# Swaps on a minibinder against the RimO TRAM domain

Target, the TRAM domain of ribosomal protein uS12 methylthiotransferase RimO from Alkalilimnicola ehrlichii: ARRVGTECTVLLDAVDGDAAVGRSQLEAPEVDGVIHLRGAEGCAPGQWVPARLEDADEHDLYGRVL

Starting design, a 92-residue minibinder: MSEEEREEARKEAVDRLFAAFMKAQAPLILRRARERGISSAFEEAEEEFRRFMRRIAGFIDPQMRLIYRVRFRLFLSDVRRAIRRILAEEAQ

Backbone model:
Amino acid sequence: ARRVGTECTVLLDAVDGDAAVGRSQLEAPEVDGVIHLRGAEGCAPGQWVPARLEDADEHDLYGRVL
Amino acid sequence: MSEEEREEARKEAVDRLFAAFMKAQAPLILRRARERGISSAFEEAEEEFRRFMRRIAGFIDPQMRLIYRVRFRLFLSDVRRAIRRILAEEAQ
């Protein structure tokens, strides 16, 4: 499903500077892609962060930490 | 030079190479999108990224490899959104 323009909570798997990657708590069985985020300064792996989704490709989602 | 200083210098050098790679990609993607379509341009950008990563593979660990891919994917998202804006403006 297309979720661009929405907000969600993302569990961070990895963080480096302003960039991070994680997964959503939504529909795990039907959503295998990862969520790439900018604006992650100060965040750490294992954290749940609020994010706004800004783009998608065939597999993954892209956005920013709020 | 200590081993710690060598490691940091190596990381800085690879970061500079990555930044230069990224800076070169945006105009190439736009040109290729105009010539062959956006789908083809992104496929070619992914292939060029894979080649770049192979060239630096001996200088980075797996965590750095993951982060560079994340940064590259975010960059492609920026380019996609920029192209969408250009097309929307042209339609007005």
């Amino acid at each position: 499903a297309r979720r661009v323009g929405t907000e969600c909570t993302v569990l961070l798997d990895a963080v480096d500077g302003d960039a991070a990657v994680g997964r959503s708590q939504l529909e795990a069985p039907e959503v295998d892609g990862v969520i790439h985020l900018r604006g992650a300064e100060g965040c750490a792996p294992g954290q749940w962060v609020p994010a706004r989704l800004e783009d998608a490709d065939e597999h993954d989602l892209y956005g920013r930490v709020l | 030079m200590s081993e710690e200083e060598r490691e940091e210098a190596r990381k800085e050098a690879v970061d500079r190479l990555f930044a230069a790679f990224m800076k070169a990609q945006a105009p190439l993607i736009l040109r290729r999108a105009r010539e062959r379509g956006i789908s083809s341009a992104f496929e070619e950008a992914e292939e060029e990224f894979r080649r770049f990563m192979r060239r630096i593979a001996g200088f980075i660990d797996p965590q750095m490899r993951l982060i560079y891919r994340v940064r590259f994917r975010l960059f492609l998202s920026d380019v996609r959104r920029a192209i969408r804006r250009i097309l929307a403006e042209e339609a007005q």

The site lies mostly on target strands. Target A19, V21, H36, L37 and Y62 offer packing surfaces, R38 supplies a positive charge, and D16, D18, E54, D55, D57 and D60 make the surroundings acidic. The starting design, which is the initial running best, meets this surface with helix 3. All structures and binding outcomes here come from computation, not experiment.

## Trial 1

The binder takes two swaps: Q to M at position 63 and R to E at position 71. The predicted outcome for binding is a large decline.

Binder Q63 only grazes target A14. R71 forms salt bridges with target D16 and D18, hydrogen-bonds to the D16 backbone and rests against A19. The variant cannot be placed reliably. Repulsion between glutamate and those aspartates is a plausible cause, though neither swap is tested alone.

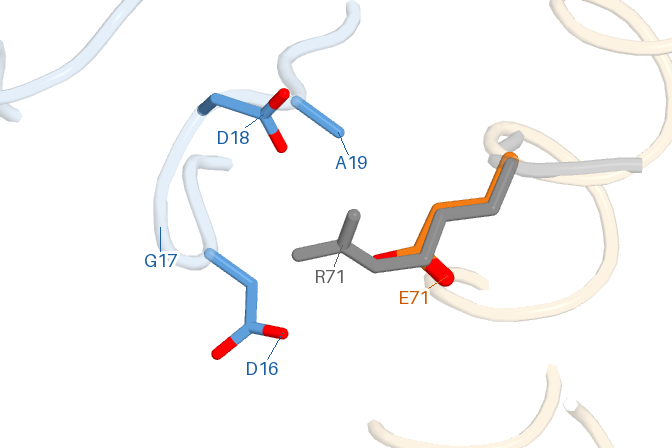
R to E at binder position 71, overlaid on the earlier pose near target D16, D18 and A19, with the old side chain gray, the new one orange and target residues blue. These views use one predicted model apiece and draw its polar contacts as dashes; the text follows the consensus of the predictions, so the two can differ.

## Trial 2

Once R to Y at position 73 and R to H at position 84 are in the sequence, predicted affinity is much lower.

Binder R73 lies against target H36 and Y62, hydrogen-bonds to Y62 and pairs with D57 and D60. Binder R84 pairs with target D55. No dependable binding mode emerges for the variant, perhaps because both swaps remove positive charge opposite an acidic patch.

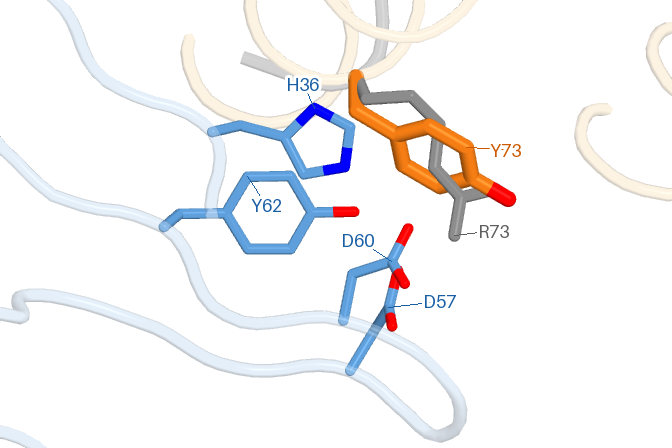
R to Y at binder position 73, with target H36, D57, D60 and Y62.

## Trial 3

Our model estimates that I to M at position 67 greatly boosts binding.

Binder I67 contacts only target D16, while M67 spreads across A14, V15, D16 and A19. Methionine is longer and more flexible than the beta-branched isoleucine, which probably lets it settle along this strand. The swap is made alone, so the gain belongs to it. The M67 design becomes the running best.

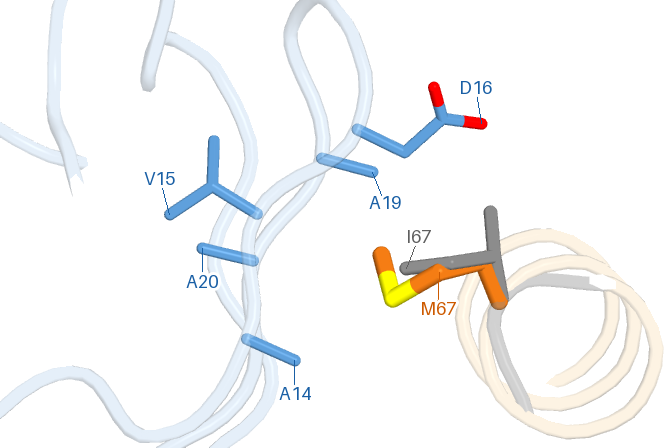
I to M at binder position 67, with target A14, V15, D16 and A19.

## Trial 4

The swaps are R to L at position 73 and R to K at position 84. The computed outcome is a steep decline in binding.

In the running best, R73 pairs with target D57 and D60, and R84 with target D55. The variant has no trustworthy placement. Lysine preserves a charge where leucine removes one, so position 73 is the likelier culprit, but the effects are not separated.

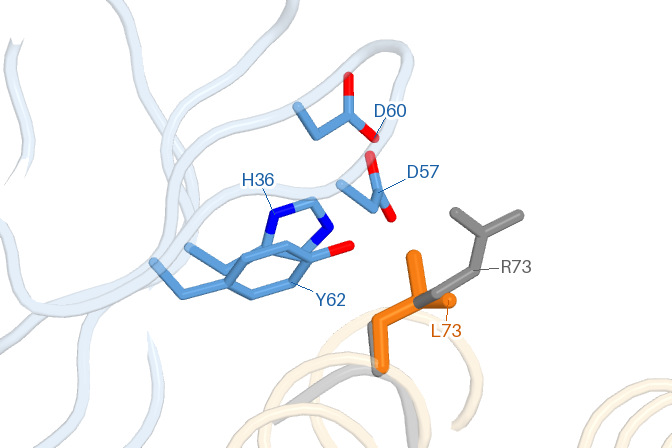
R to L at binder position 73, overlaid on the earlier pose near target H36, D57, D60 and Y62.

## Trial 5

With R to K at position 71 and R to M at position 81 in place, affinity is predicted to be higher.

Binder K71 keeps the salt bridge to target D16 and packs against D16 and A19, giving up arginine's backbone hydrogen bond and its link to D18. M81 still rests on target E54 and D55. It loses the E54 salt bridge but also removes a positive charge from beside target R64. Elsewhere, binder L74 gains contact with target A19, and S77 stops packing against target D55.

Relief of repulsion may outweigh the lost polar contacts, although either swap could drive the gain. Both pass into the running best.

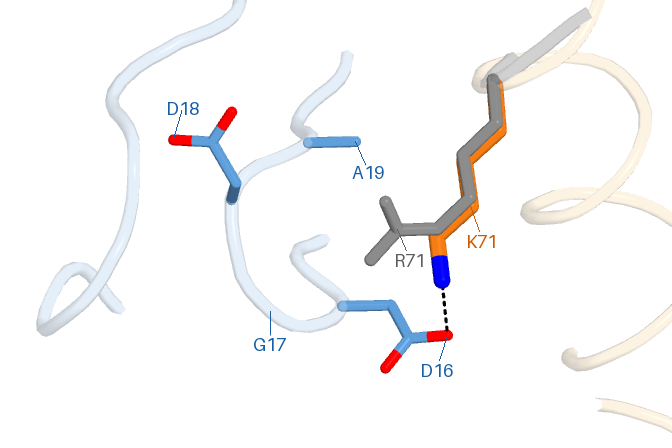
R to K at binder position 71, with target D16, D18 and A19.

## Trial 6

Our model estimates that D to W at position 78 sharply diminishes binding.

Binder D78 forms a salt bridge with target R38, a basic residue in a largely acidic site. With tryptophan there, the arrangement of the complex is uncertain. The lost charge pair, the added bulk or both could be responsible. D78 stays.

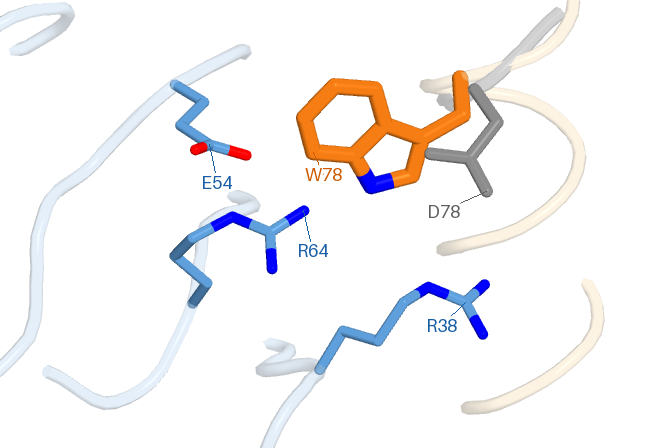
D to W at binder position 78, overlaid on the earlier pose near target R38, E54 and R64.

## Trial 7

The binder receives R to K at position 73 and F to A at position 75. The predicted outcome for binding is an improvement.

K73 retains the packing against target H36 and Y62, and pairs with D57 where the running best's arginine pairs with D60. Neither F75 nor A75 touches the target consistently. Binder R80 gains contact with target D57, while binder D15 comes near the like-charged target D16.

Lysine may suit the approach to D57, or A75 may shift how the helix sits; the contacts do not settle which. Both swaps join the running best.

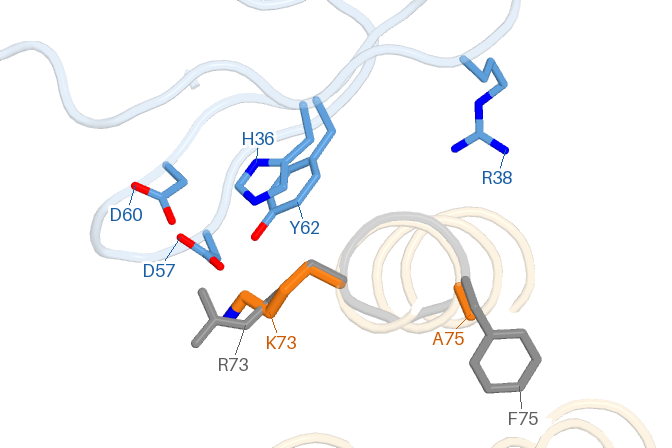
R to K at binder position 73 and F to A at position 75, with target H36, D57, D60 and Y62.

## Trial 8

Once R to L at position 80 is in the sequence, computed affinity is much lower.

Binder R80 lies against target D55 and D57 and forms a salt bridge with D55. L80 makes no lasting contact. Its neighbours suffer too: M81 loses target E54, and R84 loses its bridge to target D55. The long, charged arginine appears to hold this end of the helix against the acidic patch, and it is retained.

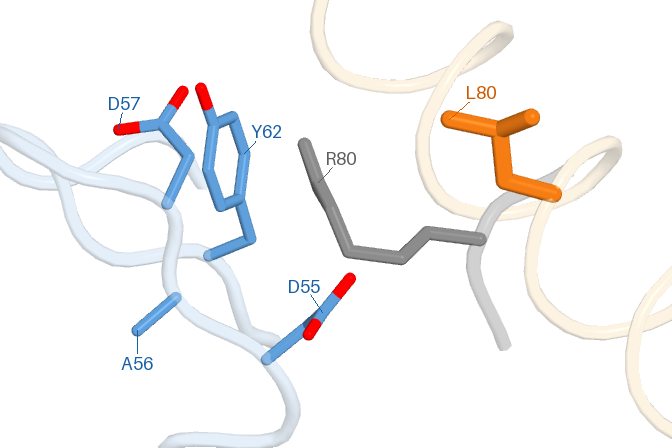
R to L at binder position 80, with target D55, A56, D57 and Y62.

## Trial 9

By our model's estimate, K to A at position 71 together with S to H at position 77 greatly weakens binding.

Binder A71 loses lysine's hold on target D16 and A19. H77 preserves serine's hydrogen bond to target D55 and its contact with Y62, and adds packing against D55. Further off, binder V70 loses target H36 and R80 loses target D57, although binder D15 is no longer close to target D16. The missing D16 salt bridge is a likely cost, and the larger histidine may also displace the helix.

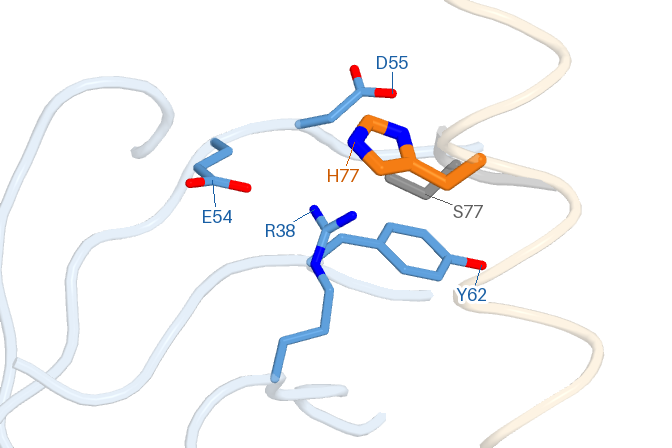
S to H at binder position 77, with target R38, E54, D55 and Y62.

## Trial 10

The changes are K to E at position 11 and K to V at position 71. The modelled outcome for binding is a decline.

In the running best, both K11 on helix 1 and K71 form salt bridges with target D16. E11 has no stable contact, and V71 merely brushes target A19. Binder R80 also loses target D57. The like-charge approach of binder D15 to target D16 disappears, but that apparently does not make up for removing the lysines.

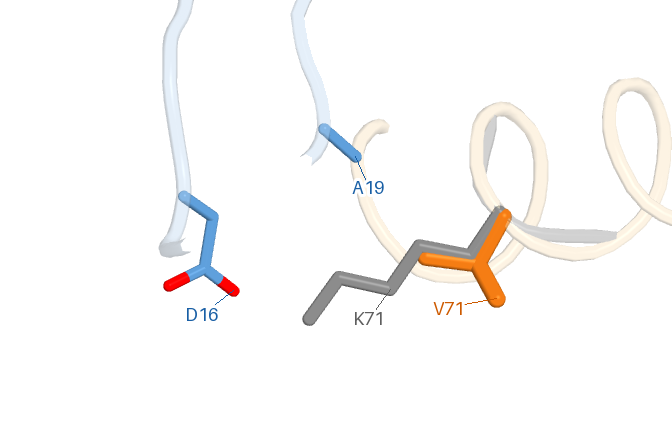
K to V at binder position 71, with target D16 and A19.

## Trial 11

With M to Y at position 67 and K to N at position 71 in the sequence, expected affinity is far lower.

Binder Y67 touches only target D16, losing methionine's reach to A14, V15 and A19. N71 hardly meets target A19 and forms no salt bridge. Binder K11 also parts from target D16, and V70 from target H36. Binder S77 gains packing against target D55, while binder E46 comes near the like-charged target D57.

A rigid ring probably follows the strand less well than methionine, though that cost cannot be separated from the loss of K71.

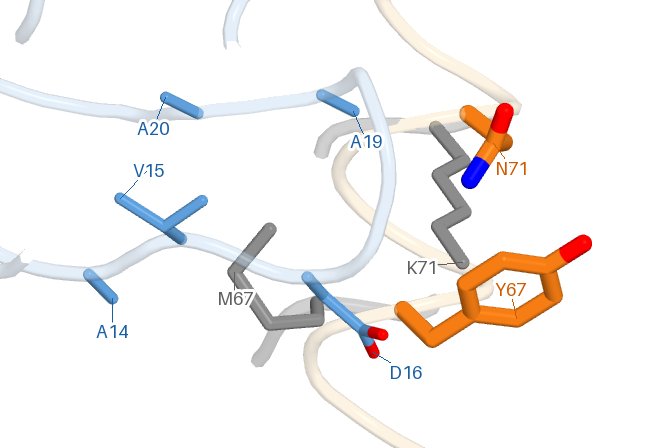
M to Y at binder position 67 and K to N at position 71, with target A14, V15, D16 and A19.

## Trial 12

Our model estimates that V to I at position 70 plus L to V at position 74 strongly diminishes binding.

Binder V70 sits against target V21 and H36, and L74 against target H36, L37 and R38. Both swaps keep hydrophobic character, yet no convincing complex results. This central patch may demand a particular shape, which added bulk at 70 or shorter reach at 74 could spoil.

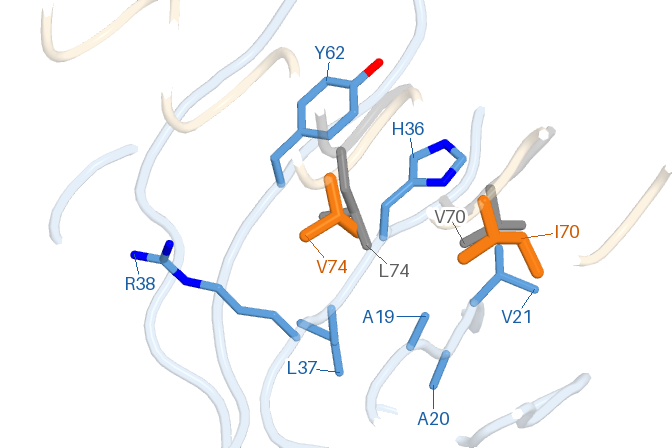
V to I at binder position 70 and L to V at position 74, with target V21, H36, L37 and R38.

## Trial 13

The binder takes K to Y at position 73 and S to Y at position 77. The predicted outcome is a large drop in binding.

K73 pairs with target D57, S77 hydrogen-bonds to target D55, and both touch target Y62. The variant's position on the target is unresolved. As in trials 2 and 4, position 73 loses its charge alongside another swap, and here the new rings may also crowd Y62.

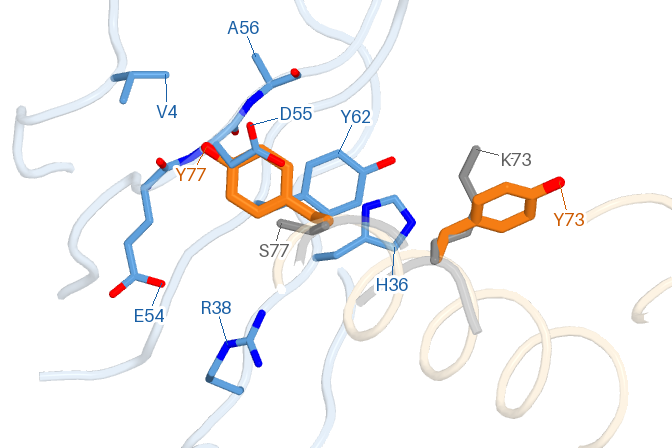
K to Y at binder position 73 and S to Y at position 77, overlaid on the earlier pose near target H36, D55 and Y62.

## Trial 14

Once V to F at position 70 and L to I at position 74 are present, modelled affinity is much lower.

The original residues cover target V21, H36, L37 and R38, whereas the variant yields no reliable contacts. Phenylalanine is much larger than valine, and isoleucine branches nearer the backbone than leucine. As in trial 12, a poor steric fit is plausible at either position.

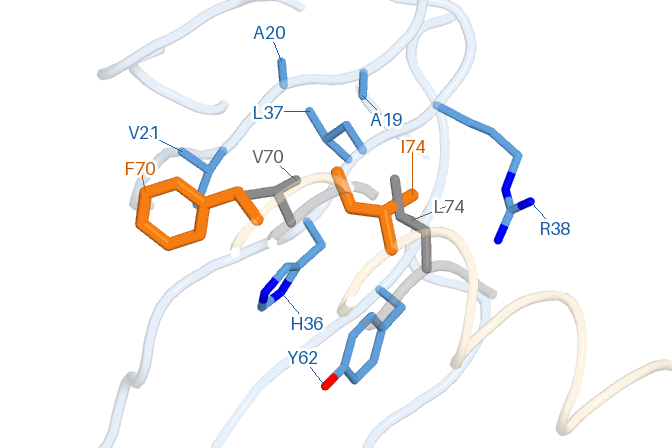
V to F at binder position 70 and L to I at position 74, overlaid on the earlier pose near target V21, H36, L37 and R38.

## Trial 15

Our model estimates that S to M at position 77 with D to S at position 78 greatly reduces binding.

Methionine lacks the hydroxyl that binder S77 can offer target D55, and serine cannot replace the salt bridge from binder D78 to target R38. The variant finds no well-defined placement. This agrees with trial 6 on the value of D78, though M77 may contribute.

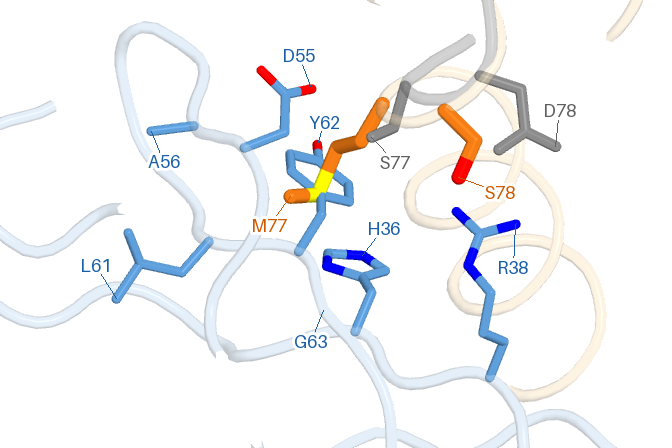
S to M at binder position 77 and D to S at position 78, overlaid on the earlier pose near target R38, D55 and Y62.

## Trial 16

The swaps are L to S at position 74 and S to Y at position 77. The computed outcome for binding is a large decline.

Serine is probably too small and polar to replace binder L74 against target H36, L37 and R38. Tyrosine may be too large for the place S77 occupies beside target D55 and Y62. With no credible bound structure, neither explanation can be singled out.

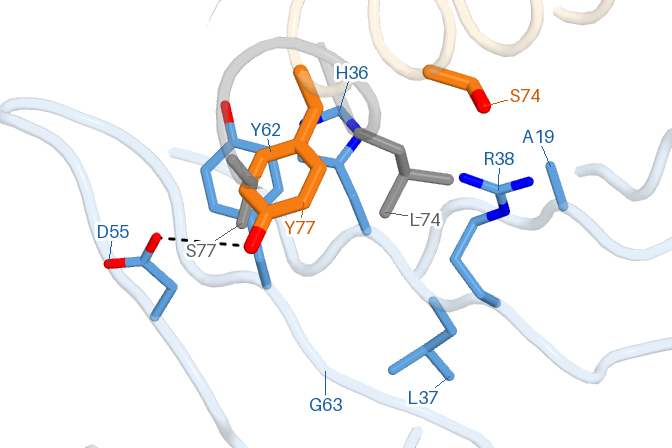
L to S at binder position 74 and S to Y at position 77, with target H36, L37, R38, D55 and Y62.

## The final design

The overall best is the design from trial 7: MSEEEREEARKEAVDRLFAAFMKAQAPLILRRARERGISSAFEEAEEEFRRFMRRIAGFIDPQMRLMYRVKFKLALSDVRMAIRRILAEEAQ

It carries I to M at position 67, R to K at positions 71 and 73, F to A at position 75 and R to M at position 81. Its predicted binding is far better than that of the start, and its interface is modelled with confidence.

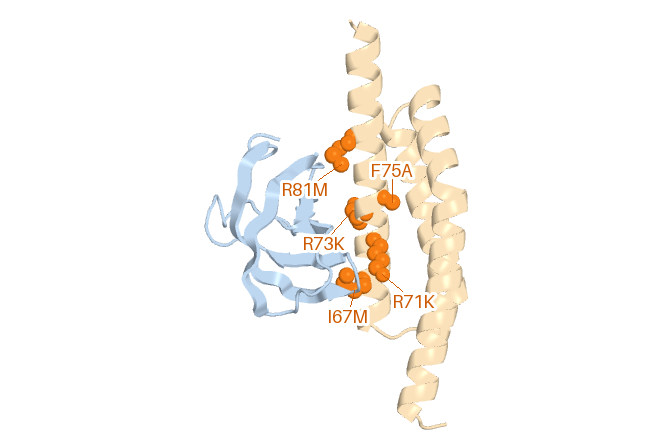
The whole final complex, with the target pale blue, the binder pale orange and the side chains that differ from the start as orange spheres.

## What this target wants

The predictions favor a helix with a closely fitted hydrophobic centre. On the binder, that means flexible methionine at 67 along target A14, V15, D16 and A19, valine at 70 against target V21 and H36, and leucine at 74 against target H36, L37 and R38.

Around that centre, they favor matched charges. Binder K11 and K71 pair with target D16, K73 with target D57, R80 and R84 with target D55, and D78 with target R38. Small, polar S77 fits beside target D55 and Y62, and neutral M81 can cover target E54 and D55. Single swaps support M67, D78 and R80 directly, while the other preferences rest on paired swaps.

The predictions argue against removing positive charge at binder positions 71, 73 or 80, replacing the acid at 78, enlarging 77, or reshaping the pair at 70 and 74, even with similar hydrophobic residues.